Target, DUF3024 domain-containing protein from Micromonosporaceae: MADTLHRTTRVRVFDRAGPGTPTQKRRTRRPALADERAPEALIHLREALAPRPDTQVMDWMEWPVLWLELLGPDDARSTTPGLLHCGWLRWGSDGDLELRNPTAIVQWLTRWAPAATAAIAE
Starting binder, a 91-residue minibinder: MKRVKIKYDLKNKEPVEVTNEGLSKGQYIGVNKKGDVFKKYKEDGKVVIEKVSADNLSLAEKVEKALKRFKFRIIKVEEKDGYLYIYYLIN

Computed backbone of the complex, before any changes:
Amino acid sequence: MADTLHRTTRVRVFDRAGPGTPTQKRRTRRPALADERAPEALIHLREALAPRPDTQVMDWMEWPVLWLELLGPDDARSTTPGLLHCGWLRWGSDGDLELRNPTAIVQWLTRWAPAATAAIAE
Amino acid sequence: MKRVKIKYDLKNKEPVEVTNEGLSKGQYIGVNKKGDVFKKYKEDGKVVIEKVSADNLSLAEKVEKALKRFKFRIIKVEEKDGYLYIYYLIN
Repeated sequence: MADTLHRTTRVRVFDRAGPGTPTQKRRTRRPALADERAPEALIHLREALAPRPDTQVMDWMEWPVLWLELLGPDDARSTTPGLLHCGWLRWGSDGDLELRNPTAIVQWLTRWAPAATAAIAE
Repeated sequence: MKRVKIKYDLKNKEPVEVTNEGLSKGQYIGVNKKGDVFKKYKEDGKVVIEKVSADNLSLAEKVEKALKRFKFRIIKVEEKDGYLYIYYLIN
């Protein structure tokens, strides 16, 4: 997780439906709610997604409210974690991790992905 | 997305009703690596996480496993008047 966040050079934010996979009927990906490359945004994102060091890994029976597609150099895809209710982050097959500061990701979205804030207001 | 509710008789350990009904917003069910079942929700703006009873673990795990093939999720578990109510989302 920490290494992937450190290598991230671009983040795209999607609603619950996610970035999508191209199909025979749809050749393009779904539009993002936000698309950030600013170094300040990426530094703050790494802090906002930091897990609690003592967190127990969970499998919460919910669908993410938002997806955060993380891209490395040359837009190489690494992973697309999902933001869950109550301050948790779905990190692929590693499971669900509790965020150290759940307020930080709300603040990050408000500043860098304002189109996504409606999804987290509930 | 479909919502599914199972009403389970705790005394007789059998399902009594399966319906596609709405689920209470704001409550979520999860399992850890040991198979313990937890519920999370917000109360007065604070996150609450509590462990669900051991009898409910067996049923929730079985239903989750069976329904994962249909991309469903358990959203809520309630215990009331001798019944266990399990709510699911199915894509």

The structures and outcomes below were all computed by a structure prediction model; none was measured in an assay.

The site lay on two stretches of the target. One ran from Gln56 to Trp63, the other from Leu84 to Arg90, and strands and loops contributed to both. Large nonpolar and aromatic side chains (Met58, Trp60, Met61, Trp63, Trp88) sat beside charged ones (Asp59, Glu62, Arg90).

The starting binder met this surface mainly through strands 3, 4 and 5. Binder Phe38 lay against target Met58 and Trp60, and binder Ile49 against Trp60 and Trp88. Binder Lys40 reached Trp60, Cys86 and Trp88, formed a salt bridge with Glu62, and hydrogen-bonded through its side chain to the backbone of His85. Binder Tyr28 touched Glu62 and His85, with a hydrogen bond to His85. The backbones of binder Ile29 and Val31 paired with those of target Met61 and Asp59.

Each candidate below was built on the parent sequence, meaning the best design up to that point.

Candidate 1: G30E and R73Y

The G30E, R73Y variant, set against the parent sequence, was predicted to be a much weaker binder of the target. The parent sequence was kept. Gly30, on strand 3, had only light contact with target Met58, Asp59, Trp60 and Met61, while Arg73, on strand 6, lay against target Trp63. The new side chains could not be placed reliably, so their contacts are unknown. One plausible factor is that Glu30 brought a negative charge near Asp59, but the two edits were not separated.

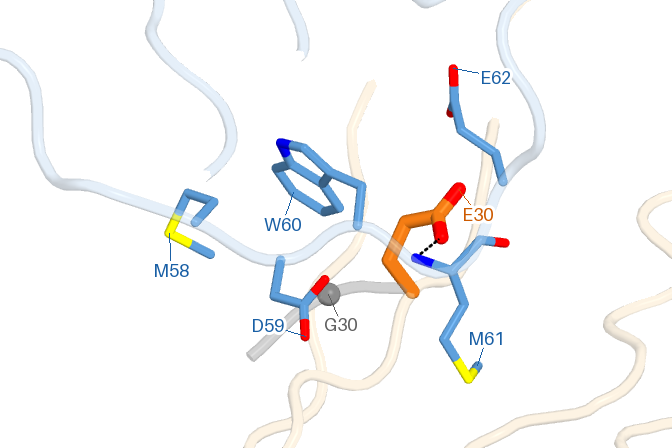
Close-up of G30E, with the old side chain in gray, the new one in orange and target residues Met58, Asp59, Trp60, Met61 and Glu62 in blue. Throughout, dashed lines are the polar contacts of just the one model drawn; the text counts only contacts that most of the models share.

Candidate 2: Y28H, K40W, K42L and I74Y

Introducing Y28H, K40W, K42L and I74Y into the binder was predicted to lower its affinity for the target by a large margin, and none of the four was carried forward. Tyr28 and Lys40 held the contacts described at the outset. Lys42, also on strand 4, only grazed target Cys86, and Ile74, on strand 6, lay against target Met61. The new arrangement was again too uncertain to read. Tryptophan at position 40 has no positive charge to pair with Glu62, which may have contributed, though any of the four edits could have done harm.

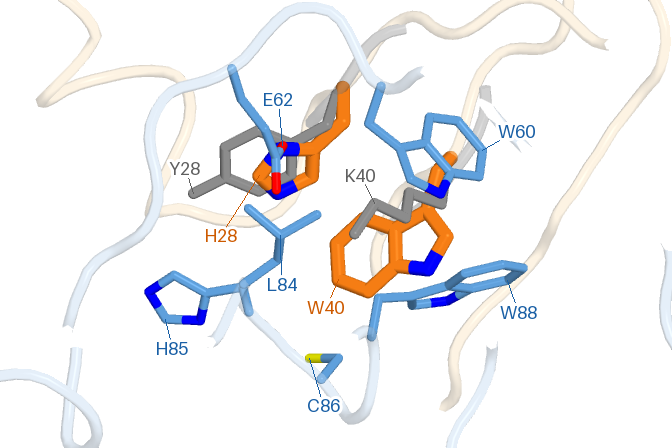
Close-up of K40W and Y28H, with target residues Trp60, Glu62, Leu84, His85, Cys86 and Trp88.

Candidate 3: K40P and K42R

With K40P and K42R in place, predicted binding fell, and the parent sequence stayed as it was. Lys40 was again the residue with most to lose: its salt bridge with target Glu62, its hydrogen bond to the backbone of His85, and its contacts with Trp60, Cys86 and Trp88. Lys42 had only a light touch on Cys86, and arginine kept its positive charge. No dependable contacts were modelled for the new residues. Proline, uncharged and smaller, could not replace the salt bridge, which is a likely but unproven reason for the drop.

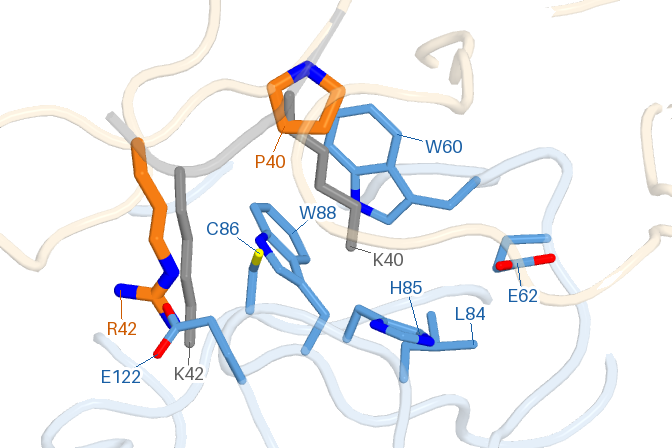
Close-up of K40P and K42R, with target residues Trp60, Glu62, Leu84, His85, Cys86, Trp88 and Glu122.

Candidate 4: K13R and L89Y

Binding-wise, the K13R, L89Y variant was predicted to be improved, and it became the new parent sequence. Neither Lys13, on strand 2, nor Leu89, on strand 7, had a steady contact with the target beforehand. Afterwards Arg13 lightly touched target Asp59, an oppositely charged partner, while Tyr89 still made no steady contact. The whole pose also shifted, and binder Tyr8, on strand 1, came to rest against target Met61. The contacts do not show which of these changes mattered.

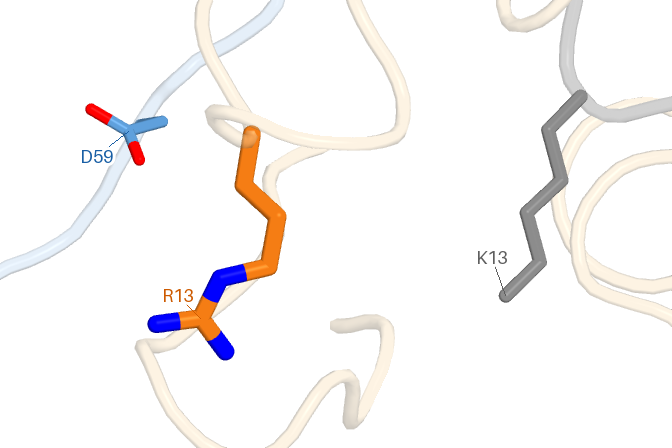
Close-up of K13R, with the old binder laid onto the new pose and target residue Asp59 shown.

Candidate 5: I29S, N32A, F38R and K39R

In comparison to the parent sequence, the binder carrying I29S, N32A, F38R and K39R showed a large predicted loss of affinity for the target. All four edits were dropped. On strand 3, Ile29 had paired with target Met61 through its backbone and covered it with its side chain, and Asn32 had hydrogen-bonded to target Gln56 while touching Met58. On strand 4, Phe38 had covered Met58 and Trp60, and Lys39 had brushed Trp60. The replacements had no reliable placement. Two of them, I29S and F38R, put polar or charged groups where nonpolar ones had met nonpolar surface, a probable but unisolated cause.

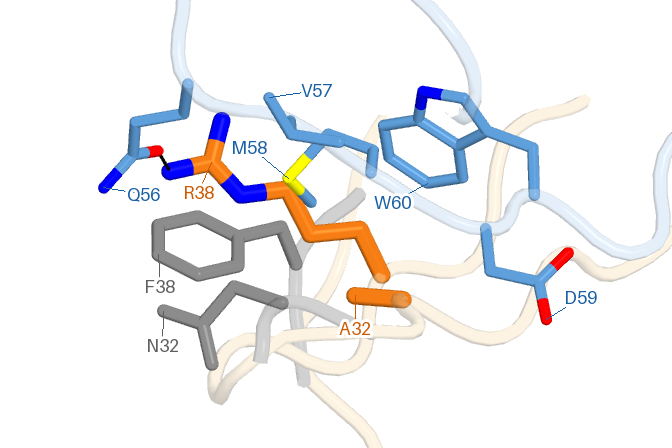
Close-up of F38R and N32A, with target residues Gln56, Val57, Met58, Asp59 and Trp60.

Candidate 6: E14R and V31L

The E14R, V31L variant, set against the parent sequence, was predicted to be a stronger binder of the target, and both edits were carried forward. Glu14, on strand 2, had made no steady contact. Arg14 formed salt bridges with target Asp59 and Asp96, and its side chain hydrogen-bonded to the backbone of Gly92. It also lay against Arg90, a neighbor of like charge. Leu31, on strand 3, kept the backbone hydrogen bond with Asp59 and added contact with Met61. Turning a negative charge into a positive one near two aspartates probably helped, although V31L may have shared in the gain.

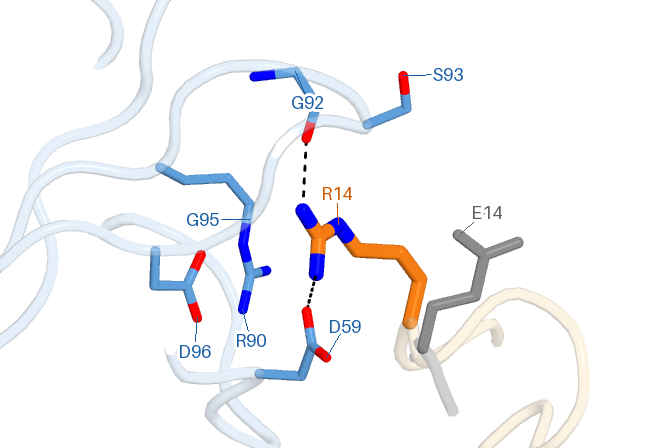
Close-up of E14R, with target residues Asp59, Arg90, Gly92, Ser93, Gly95 and Asp96.

Candidate 7: L84D

Introducing L84D into the binder was predicted to lower its affinity for the target, so Leu84 was retained. This residue, on strand 7, had rested against target Met61; Asp84 made no steady contact. Elsewhere, Arg14 lost its salt bridge with Asp59 and Leu31 its contact with Met61, while binder Asn20 gained a hydrogen bond to target Arg16. Since this was a single edit, the predicted loss traces to it. A charged side chain is a poor match for nonpolar Met61, which probably explains at least part of the effect.

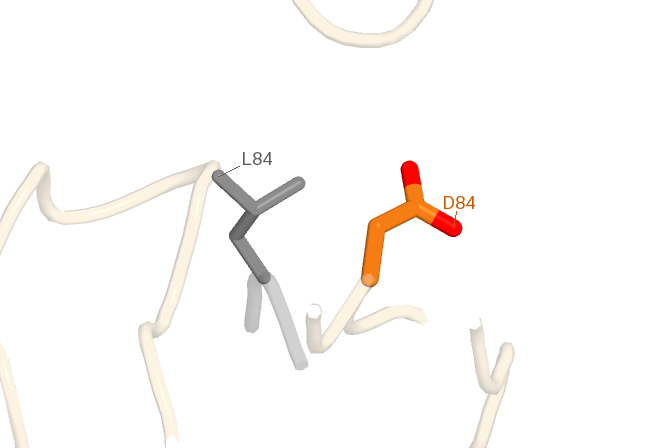
Close-up of L84D, with the old binder laid onto the new pose and no target residue close enough to be drawn.

Candidate 8: K39F and I49F

With K39F and I49F in place, predicted binding stayed about level, and the parent sequence was left unchanged. Position 39, on strand 4, touched target Trp60 only lightly with either residue. On strand 5, Ile49 had lain against Trp60 and Trp88, and Phe49 covered these and Met58 as well. The added contact brought no clear predicted benefit. Both side chains at position 49 are nonpolar, which may be why the exchange was tolerated.

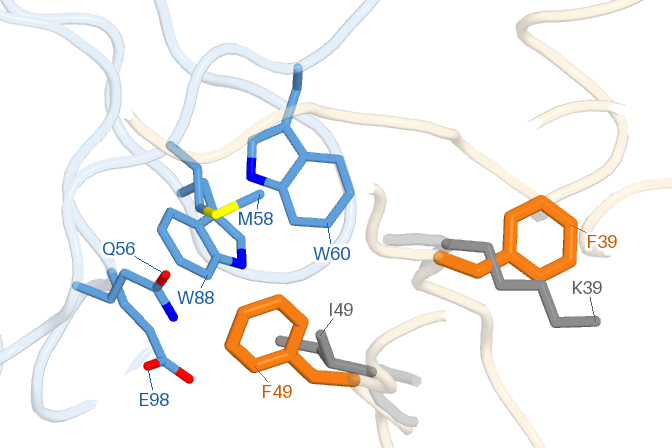
Close-up of I49F and K39F, with target residues Gln56, Met58, Trp60, Trp88 and Glu98.

Candidate 9: Y8I and Y41E

Binding-wise, the Y8I, Y41E variant was predicted to be impaired, and neither edit was kept. Ile8, like Tyr8 before it, lay against target Met61. Glu41, on strand 4, lightly touched target Cys86, just as Tyr41 had. The listed contacts therefore do not explain the drop. The loss of one or both aromatic rings may have mattered, but the pair cannot be untangled.

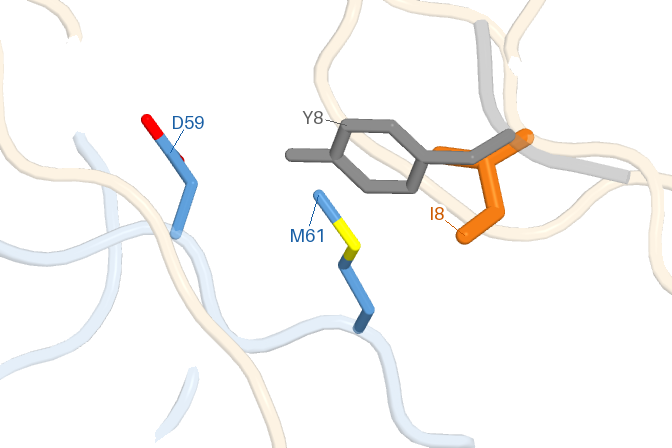
Close-up of Y8I, with target residues Asp59 and Met61.

Candidate 10: Y8F

In comparison to the parent sequence, the binder carrying Y8F showed a predicted gain in affinity for the target, and Phe8 entered the parent sequence. The residue lay against target Met61 both before and after. The edit removed only a hydroxyl group and kept the ring. A fully nonpolar ring probably suits Met61 better, and as the edit was made alone, the predicted gain belongs to it.

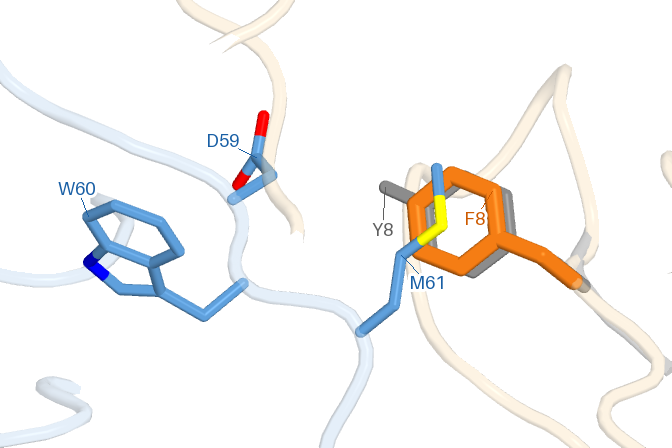
Close-up of Y8F, with target residues Asp59, Trp60 and Met61.

Candidate 11: P15M

The P15M variant, set against the parent sequence, was predicted to be a weaker binder of the target, so Pro15 stayed. On strand 2, Pro15 had touched target Glu62 and Trp63. Met15 touched Met61 and Glu62 instead, giving up Trp63. The neighboring Arg14 also lost its salt bridge with Asp96, and Lys42 its contact with Cys86. Losing an attraction between opposite charges is a reasonable explanation for the decline.

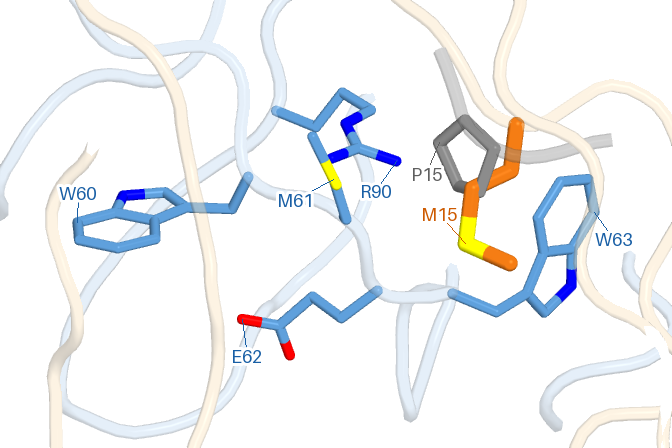
Close-up of P15M, with target residues Trp60, Met61, Glu62, Trp63 and Arg90.

Candidate 12: K2I, G22D, K39I and V47N

Introducing K2I, G22D, K39I and V47N into the binder was predicted to raise its affinity for the target, and all four edits were carried forward. Position 2, on strand 1, and position 22, in a loop, had no steady target contact before or after. Ile39 touched Trp60 as lightly as Lys39 had. On strand 5, Val47 had lain against target Cys86; Asn47 kept that contact and added a side-chain hydrogen bond to the backbone of Cys86. That polar contact is a likely contributor, but nothing here isolates it from the other three edits.

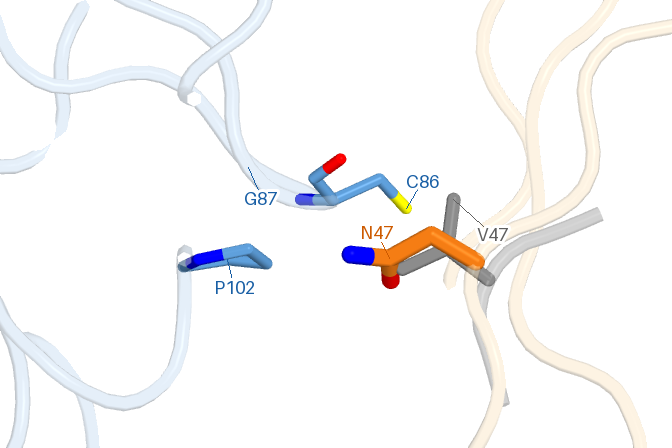
Close-up of V47N, with target residues Cys86, Gly87 and Pro102.

Candidate 13: G26L and F38V

With G26L and F38V in place, predicted binding fell, and the parent sequence was retained. Gly26, in a loop, had brushed target Cys86, and Leu26 made no steady contact. Phe38 had covered Gln56, Met58 and Trp60; Val38 reached only Met58 and Trp60. Asn32 and Asn47 lost their hydrogen bonds to Gln56 and to the backbone of Cys86, and Ile49 lost Trp60. Valine's smaller size may account for some of the lost contact, though G26L could also have played a part.

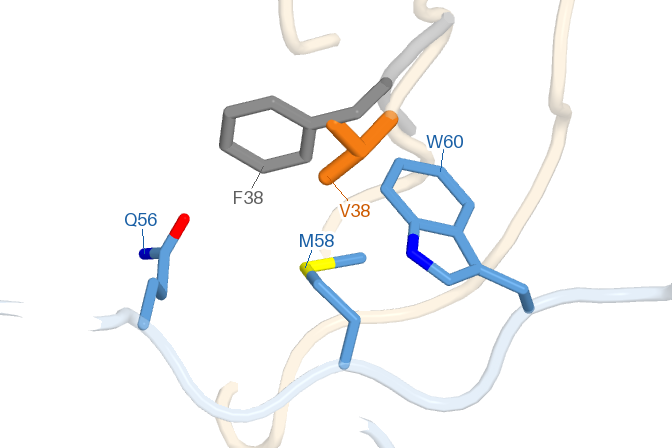
Close-up of F38V, with target residues Gln56, Met58 and Trp60.

Candidate 14: N32S

Binding-wise, the N32S variant was predicted to be essentially unchanged, and Asn32 remained in the parent sequence. Asn32 had hydrogen-bonded to target Gln56 and touched Met58. Ser32 kept only the contact with Met58, and Ile86, on strand 7, lost its contact with Met61. The hydrogen bond to Gln56 therefore seems to have added little to predicted affinity.

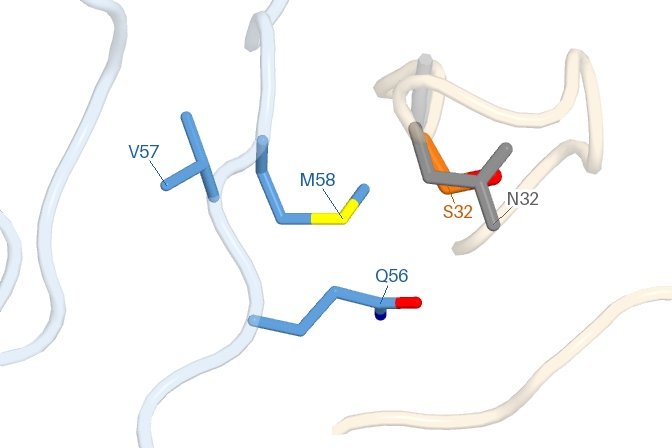
Close-up of N32S, with target residues Gln56, Val57 and Met58.

Candidate 15: E21V and L84Y

In comparison to the parent sequence, the binder carrying E21V and L84Y showed a large predicted loss of affinity for the target, and both edits were discarded. Glu21, in a loop, had formed a salt bridge with target Arg16, which uncharged Val21 could not do. Leu84 had touched Met61 lightly, and Tyr84 made no steady contact. Arg13 also lost its salt bridge with Asp59, and Ile86 its contact with Met61. The loss of two charge pairs probably weighed heavily, but the share of each edit is unknown.

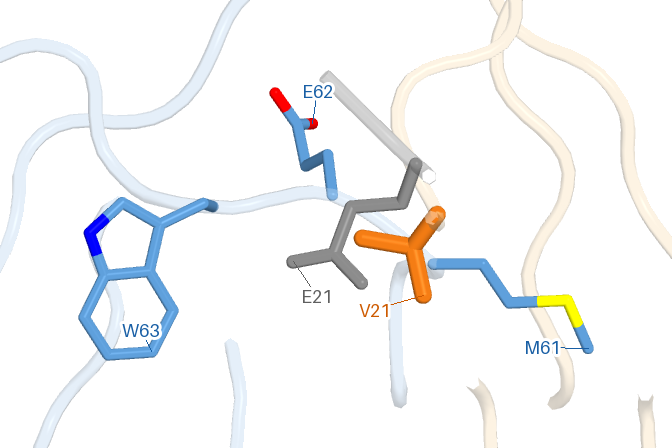
Close-up of E21V, with the old binder laid onto the new pose and target residues Met61, Glu62 and Trp63.

Candidate 16: R13I, R14V, E21D and I86L

The R13I, R14V, E21D, I86L variant, set against the parent sequence, was predicted to be a much weaker binder of the target, and the parent sequence stood. Arg13 had paired with target Asp59, Arg14 with Asp59 and Asp96, and Glu21 with Arg16, while Ile86 had lain against Met61. None of the four replacements made a steady contact. Isoleucine and valine cannot form salt bridges, a probable reason for much of the loss. Asp21 kept its negative charge yet still lost Arg16, so the edits cannot be judged separately.

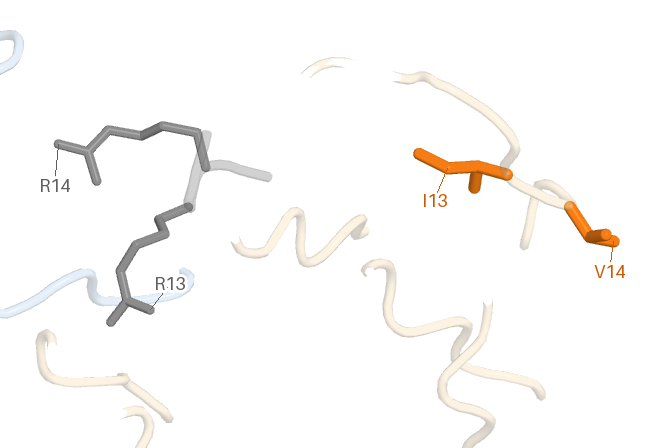
Close-up of R14V and R13I, with the old binder laid onto the new pose and no target residue close enough to be drawn.

The best design

The best design was the parent sequence left standing after candidate 16. It carried K2I, Y8F, K13R, E14R, G22D, V31L, K39I, V47N and L89Y, and was predicted to bind far more strongly than the starting binder.

Final binder: MIRVKIKFDLKNRRPVEVTNEDLSKGQYIGLNKKGDVFIKYKEDGKNVIEKVSADNLSLAEKVEKALKRFKFRIIKVEEKDGYLYIYYYIN

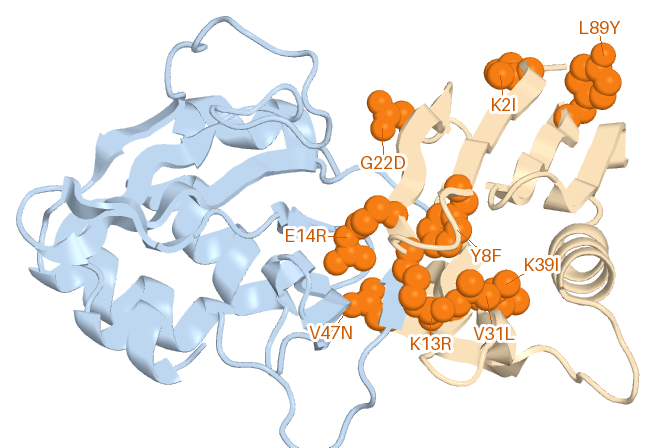
The whole final complex, with the target in pale blue, the binder in pale orange and the side chains that differ from the start as orange spheres.

What this target wants from a binder

The predictions favored a binder that matched both the nonpolar and the charged parts of the site. Around Met61, nonpolar side chains did best. Phenylalanine at position 8 was preferred to tyrosine in a direct comparison, and leucine at position 84 to aspartate. Against Met58, Trp60 and Trp88, the predictions favored keeping Phe38, since both edits there accompanied losses, though always with other edits. Position 49 appeared to accept either isoleucine or phenylalanine.

The charged residues called for opposite partners. Arginines at positions 13 and 14 faced Asp59 and Asp96, Lys40 faced Glu62, and Glu21 faced Arg16. Removing these partners always coincided with a predicted loss, but never as a single edit, so their individual worth remains uncertain. Pro15 was favored over methionine when tested alone. Asn47 arrived in a favorable group, and its hydrogen bond to the backbone of Cys86 is a plausible but unproven asset. Position 32 was more forgiving, as serine served about as well as asparagine.

The predictions advise against placing a charge beside Met61, and, less certainly, against replacing Lys40, shrinking or charging Phe38, or stripping the arginines from strand 2.